# Substitutions in a minibinder against a bacterial dinitrogenase iron-molybdenum cofactor protein

The target is a bacterial dinitrogenase iron-molybdenum cofactor protein.

Target sequence: MKAAIATEGSRVAQHFGRCPHFTIVEIEGGSVISQERVVNPRAGPGSLPQFLKSQGIGLIICGGMGERAQVFFKQMGIDIILGVTGTIDEVVDNLTAGKLSGGKSLCPKGGGETVEPCDGKEER

Starting binder sequence: GAEELRREFDEAAEEVYRLLREYREAGLDAERLIELYEKLFRVLEEMYDLRGEFSRETDDEEKREEIRRKFREANDRYYDEVFN

Modelled complex:
Amino acid sequence: MKAAIATEGSRVAQHFGRCPHFTIVEIEGGSVISQERVVNPRAGPGSLPQFLKSQGIGLIICGGMGERAQVFFKQMGIDIILGVTGTIDEVVDNLTAGKLSGGKSLCPKGGGETVEPCDGKEER
Amino acid sequence: GAEELRREFDEAAEEVYRLLREYREAGLDAERLIELYEKLFRVLEEMYDLRGEFSRETDDEEKREEIRRKFREANDRYYDEVFN
């Protein structure tokens, strides 16, 4: 199974679409088969869904993602774990151990201000 | 010529913003969101290509910078609206 972890530096990114990198992890039988950091292809007229599907991604892991994007990716057959924090190493360890659990999105609004929660209420 | 390419680029940009408005109005209708995404992706590809063609057809660096900036603005808005 392959997962894409939204990545900023050594940590899980708070915003899925704005993250500079993804960490692509393939796990089989509880072991990491491969782990690769890739650049988020957002500079051109990129198709993030097509990129993720071309990599064989079945799972996205991130801090936050807007509600429309969540519905979008689930419809495309990609599962999502939200509310994840910590280092990439910690997340990978938890994922292989079957201990990774999700929570409330840390940023439900796409592309918005970083100082506000992404809850979709638009209270400014 | 360059003027025609710029006109085509501006028309594509208008279509992107129109489709983004529809995307915001689609609520959580997954099938509609995917339909609009596919249209947006195609128009953004066209816009990107026109940006390149225009830049090759003009000697005016200020105009080249402007069209690049306009593409980046539209593309950034698209990413923000669709993936965040």

All structures and outcomes here are computed predictions, and none is measured in a laboratory.

## Round 1: E31K/Y37H

Computationally, the binder carrying E31K/Y37H binds less well than the starting design, which remains the template, the best design so far. In binder helix 2, H37 still rests against target P49 and F72 but lacks the tyrosine's hydrogen bond to target S47, perhaps because histidine is shorter. Position 31 gives up only a marginal contact with target Q75, while binder N84 loses its hold on target G17 and G66.

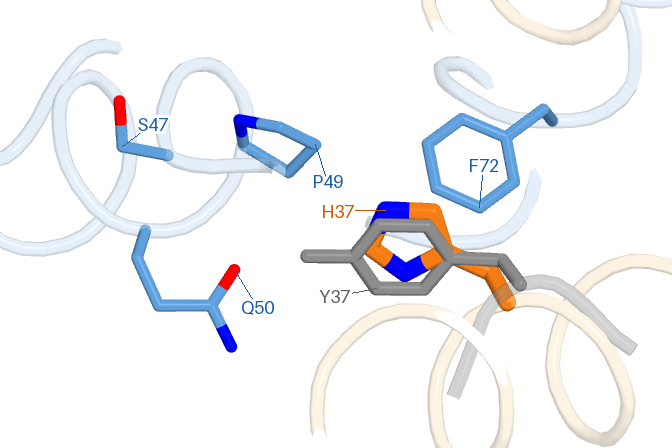
Y37H near target S47, P49, Q50 and F72, with the old side chain gray, the new one orange and target residues blue. Throughout, dashed lines are the polar contacts of just the one model drawn; the text counts only contacts that most of the models share.

## Round 2: I34P/E45N

The takeaway for I34P/E45N is that predicted binding deteriorates. Binder I34 lies against target F72, Q75 and M76, whereas P34 reaches only Q75. Proline offers less hydrophobic surface and may also distort helix 2. In the same helix, N45 gains a hydrogen bond to the backbone of target P45, apparently without making up the loss.

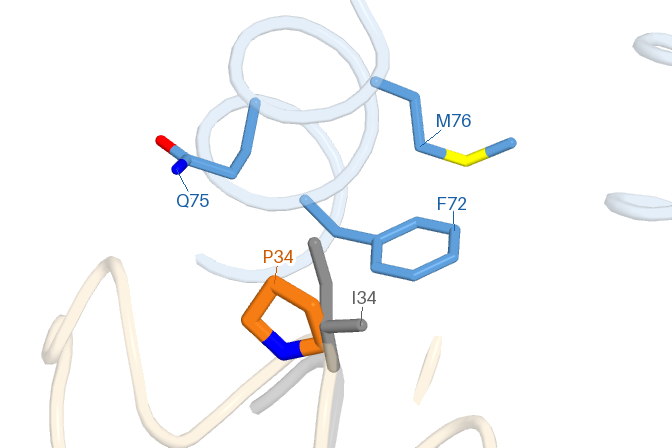
I34P beside target F72, Q75 and M76.

## Round 3: F71Y/N84F

F71Y/N84F leaves the binder's modelled hold on the target looser than the template's. In helix 3, Y71 only grazes target G44 and P45, against which phenylalanine packs. At the C-terminus, F84 touches target H15, G17, R18, C118 and D119, but the hydrogen bonds to the target backbone at G17, R18 and G66 disappear. Broader contact may be a poor substitute for those bonds.

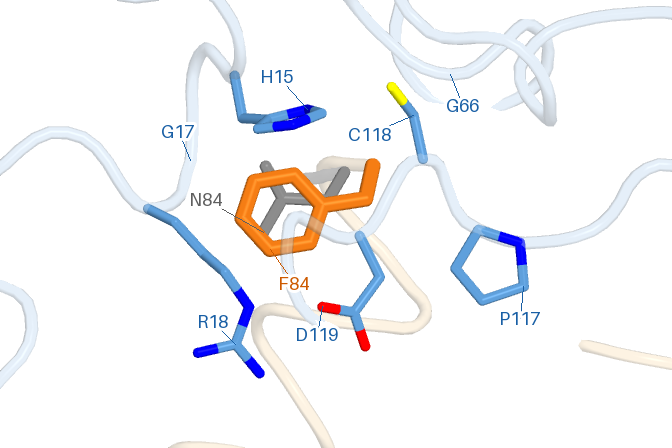
N84F among target H15, G17, R18, G66, C118 and D119.

## Round 4: L33M/I34V

In the modelled complex, L33M/I34V is an affinity-enhancing change, and this variant becomes the template. In helix 2, M33 keeps the contact with target R68 and adds target F72, plausibly because flexible methionine can settle against the aromatic ring. The smaller V34 still meets target F72, Q75 and M76. Binder Y23 and G27 gain backbone hydrogen bonds with target R68, although binder E81 loses its salt bridge to that residue. Neither substitution can be credited alone.

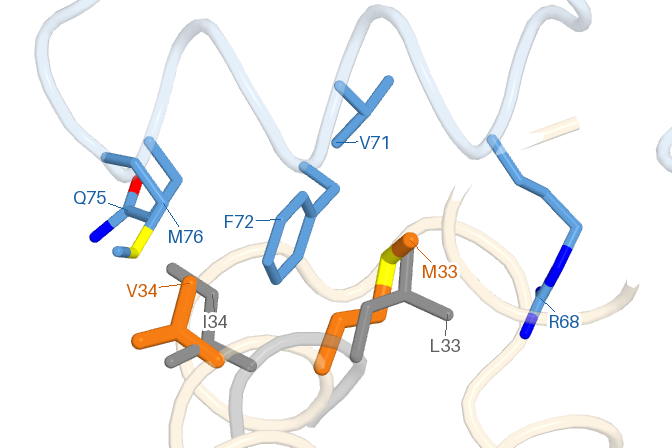
L33M/I34V against target R68, V71, F72, Q75 and M76.

## Round 5: A30Q/F41I

As a result of A30Q/F41I, predicted affinity decreases sharply. Position 41 loses its packing against target Q50 and only brushes target G46. Position 30 moves from target Q75 to V71, and binder V34 separates from target F72 and M76. A larger residue at 30 and a shorter one at 41 may together shift how helix 2 sits.

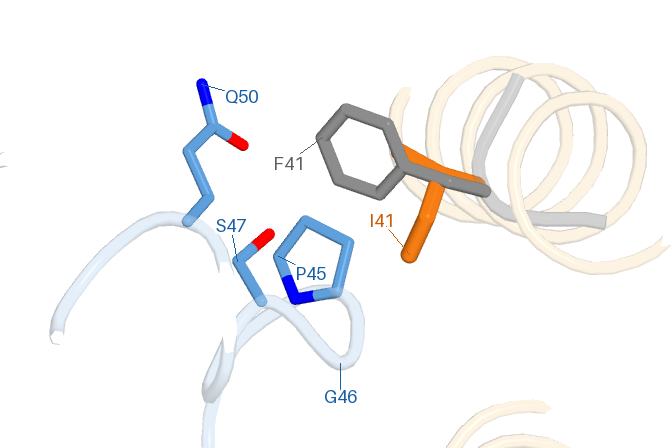
F41I near target P45, G46, S47 and Q50.

## Round 6: F71N/N84W

Computationally, the F71N/N84W binder compares very unfavorably with the template. Small, polar N71 has no lasting target contact, so the pairing of an aromatic ring with target P45 is gone. W84 keeps the backbone hydrogen bond with target G66 but packs against target R18, C118 and D119 instead of G17 and P117. Binder V82 and F83 both leave target F72, possibly displaced by their bulky neighbor.

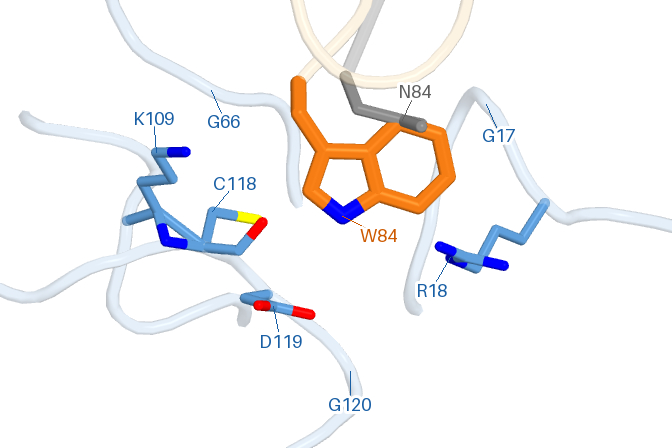
N84W among target G17, R18, G66, C118 and D119.

## Round 7: Y23F/L28I

For Y23F/L28I, the finding is that predicted binding deteriorates greatly. F23 in helix 1 retains the tyrosine's contacts with target R68. In the following loop, I28 keeps target E67 but exchanges R68 and V115 for V71. Branching closer to the backbone may suit this loop poorly, though the missing hydroxyl at 23 could also matter.

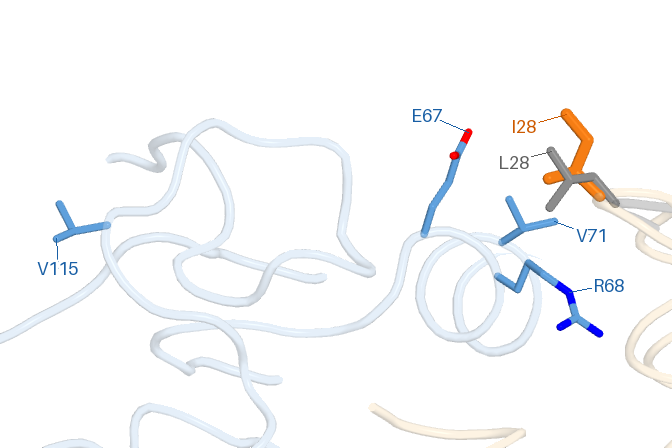
L28I beside target E67, R68, V71 and V115.

## Round 8: A30L/F83I

A30L/F83I leaves the computed hold on the target much looser. Near the end of helix 3, F83 occupies a hydrophobic patch formed by target L48, P49, F72 and F73. I83 meets only target F16 and P49, and probably cannot fill that space. L30 adds target V71, but binder V34 again loses target F72 and M76, as it does when position 30 grows in round 5.

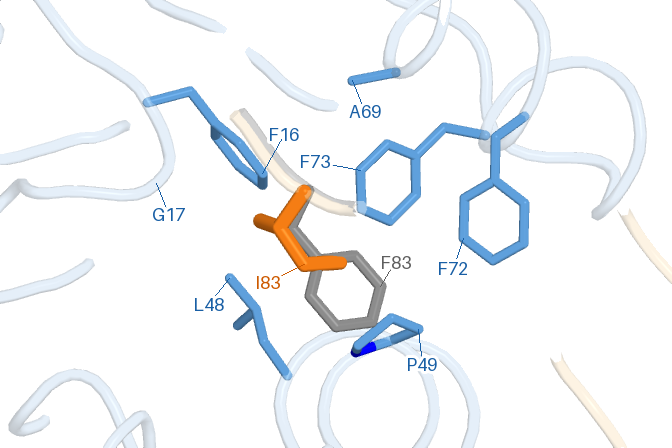
F83I among target F16, L48, P49, F72 and F73.

## Round 9: E31Y/Y79D

E31Y/Y79D is predicted to be an affinity-reducing change. In helix 3, Y79 lies against target G17, R42 and L48 and hydrogen-bonds to target N40. D79 replaces all of this with a salt bridge to target R42, suggesting that charge pairing does not repay the loss of the ring. Position 31 stays at the fringe of target Q75.

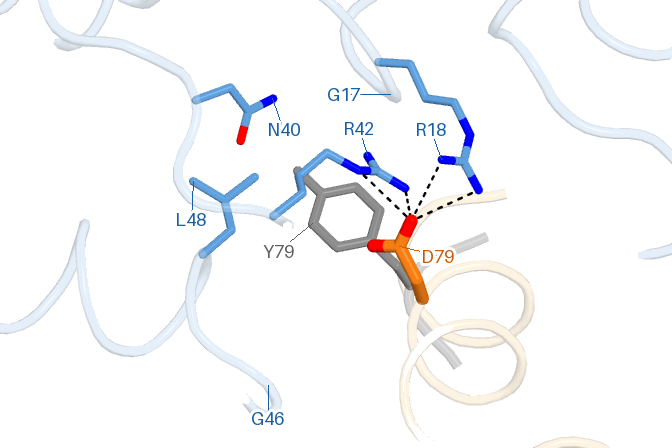
Y79D near target G17, N40, R42 and L48.

## Round 10: Y79I/D80E

With Y79I/D80E, computed affinity falls steeply. I79 retains only target R42, while neighboring E80 forms a salt bridge with target R18. Hydrophobic character alone seems insufficient at 79, where tyrosine supplies both a flat ring and a hydrogen-bonding tip.

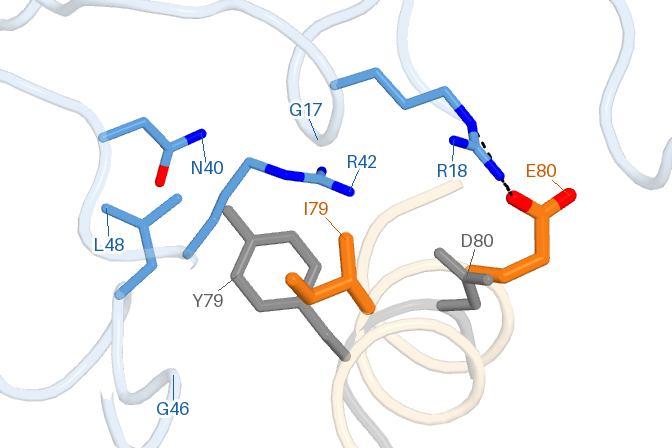
Y79I/D80E near target G17, R18, N40, R42 and L48.

## Round 11: F41R/Y48W

Computationally, the binder carrying F41R/Y48W binds more favorably than the template and replaces it. Both helix 2 positions keep their partners, R41 against target Q50 and W48 against target P45. The larger indole may cover the proline better, and arginine's long, polar-tipped chain may suit the glutamine, but their contributions are not separated. Elsewhere, binder Y37 and N75 gain hydrogen bonds to the backbones of target Q50 and A43, respectively, and binder E81 regains its salt bridge with target R68. Binder N84 loses its backbone bond with target G66.

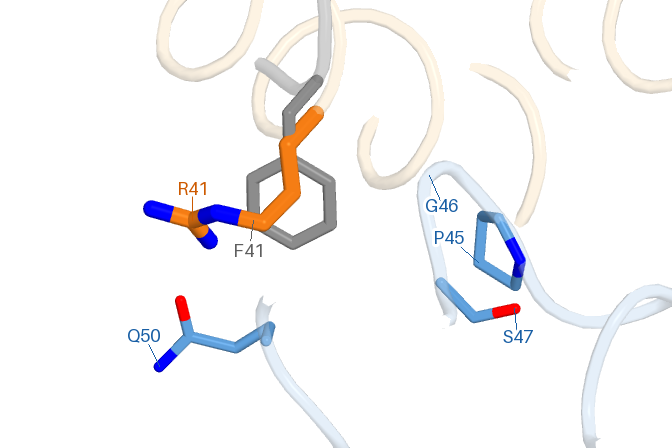
F41R near target P45, G46, S47 and Q50.

## Round 12: Y23A/F71V

The takeaway for Y23A/F71V is a large deterioration in predicted binding. A23 keeps the backbone hydrogen bond with target R68 but no longer packs against it, and V71 falls short of target P45. Binder Y37 also loses its bonds to the target backbone at G46 and Q50. New polar contacts from helix 3 apparently cannot offset the removal of the aromatic rings.

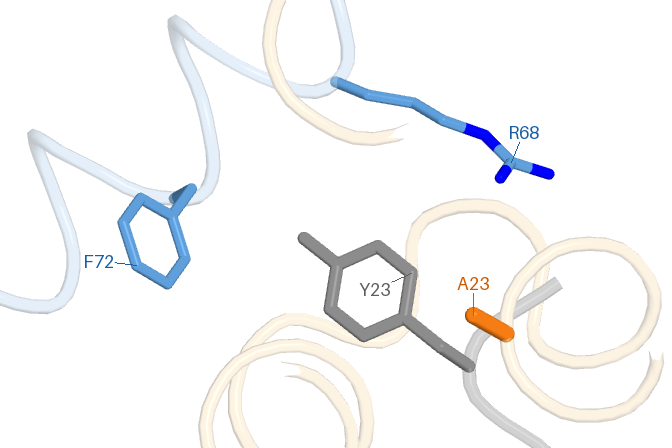
Y23A beside target R68 and F72.

## Round 13: A26K/E81R

A26K/E81R leaves the binder's predicted grip far looser. Reversing the charge at 81 in helix 3 removes the salt bridge with target R68, and K26 in helix 1 hardly touches that arginine. Binder G27 and L28 lose their contacts with it as well. Added positive charge on both sides may repel target R68 from its usual place.

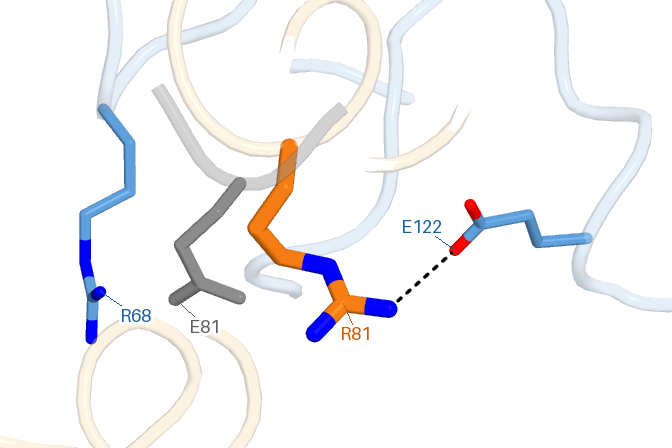
E81R near target R68 and E122.

## Round 14: R41Y/E45R

In the modelled complex, R41Y/E45R is an affinity-reducing change. Y41 keeps target Q50 and adds G46, and R45 packs against target P45 as glutamate does, so the local contacts do not explain the result. The cost may be indirect: binder Y37 loses its bond to the backbone of target Q50, and binder E81 its salt bridge with target R68.

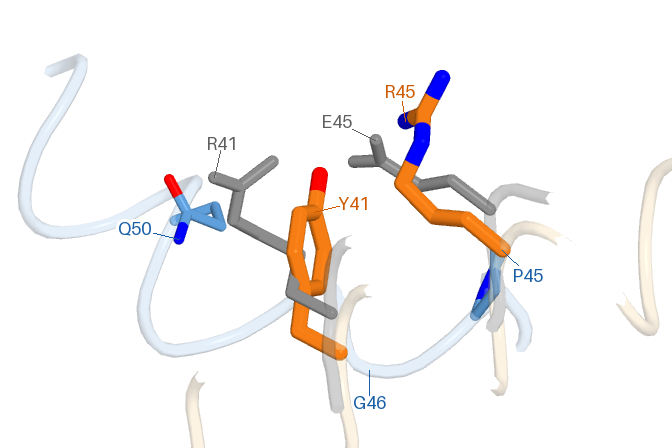
R41Y/E45R beside target P45, G46 and Q50.

## Round 15: E45R/R72E

As a result of E45R/R72E, expected affinity decreases. R45 again contacts target P45, and binder position 72 in helix 3 has no stable target contact before or after. Binder Y37 trades its bonds to the target backbone at G46 and Q50 for one to S47, and binder L44 leaves target P45. E45R is a suspect because round 14 shares it, but it is never tested alone.

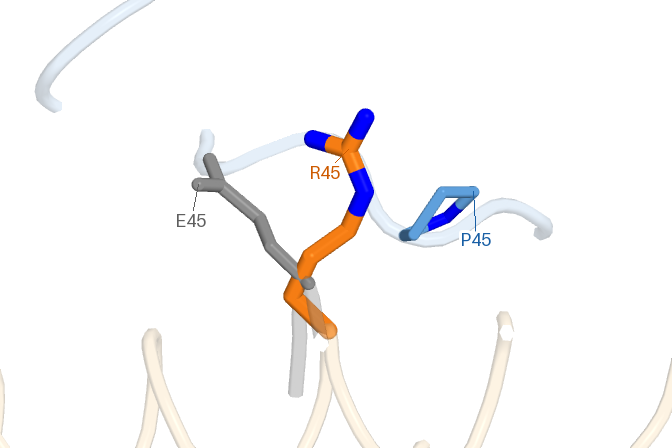
E45R beside target P45.

## Round 16: Y78T/Y79Q

Computationally, the Y78T/Y79Q binder compares unfavorably with the template. In helix 3, T78 no longer reaches target G46. Q79 packs against target R42 and bonds to its backbone, but gives up target G17, N40 and L48. As with aspartate and isoleucine, a non-aromatic residue at 79 seems unable to span this surface.

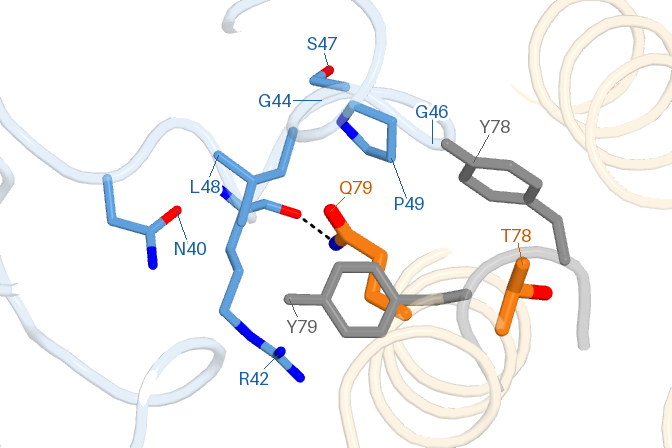
Y78T/Y79Q near target N40, R42, G46 and L48.

## Round 17: L28H/A30F

For L28H/A30F, the finding is that modelled binding deteriorates severely. In the loop, H28 keeps target R68 but loses E67. F30 packs against target F72 and Q75, while binder V34 loses both of them and target M76. The large ring probably crowds V34 off its site, consistent with the other enlargements at 30.

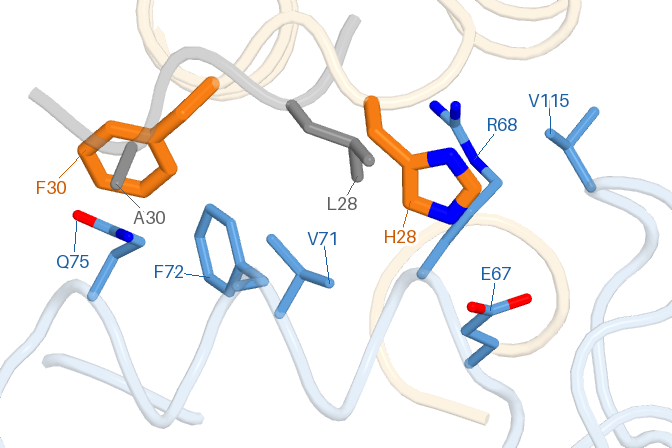
L28H/A30F near target E67, R68, V71, F72 and Q75.

## The design carrying L33M/I34V/F41R/Y48W

The best design combines the substitutions of rounds 4 and 11 and is predicted to bind far better than the starting binder, with a confidently modelled interface.

Final sequence: GAEELRREFDEAAEEVYRLLREYREAGLDAERMVELYEKLRRVLEEMWDLRGEFSRETDDEEKREEIRRKFREANDRYYDEVFN

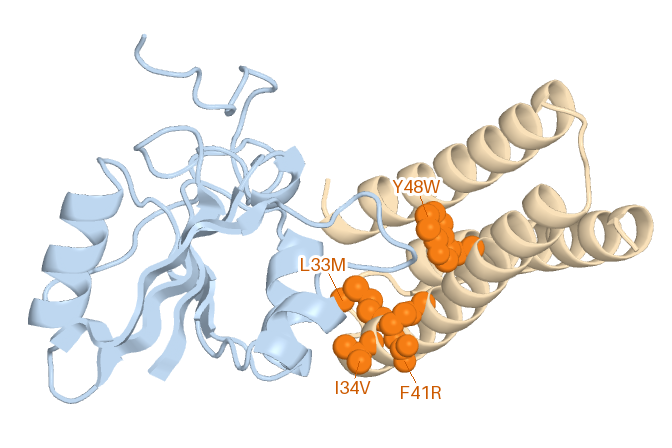
The final complex, with the target pale blue, the binder pale orange and the L33M/I34V/F41R/Y48W side chains as orange spheres.

Because substitutions come in pairs, the preferences of single positions are inferences. Against the target helix bearing F72, Q75 and M76, the predictions favor a small residue at binder position 30, with flexible M33 and compact V34 supplying hydrophobic contact. Target R68 is best served by aromatic Y23, aliphatic L28 and acidic E81 on the binder.

Along the target stretch from N40 to Q50, the predictions favor aromatic binder residues: W48 and F71 around target P45, Y78 against target G46, and Y37 and Y79 for combined packing and hydrogen bonding. Binder R41, with its long side chain, and N75, which bonds to the target backbone, complete this face, and binder F83 fills the hydrophobic patch between the two regions.

The predictions disfavor enlarging position 30, proline at 34, smaller replacements for the rings at 23, 37, 71, 78, 79 and 83, bulky aromatics at 84, and positive charge near target R68 or, less certainly, at binder position 45. They also give little reason to trade aromatic packing for a new salt bridge.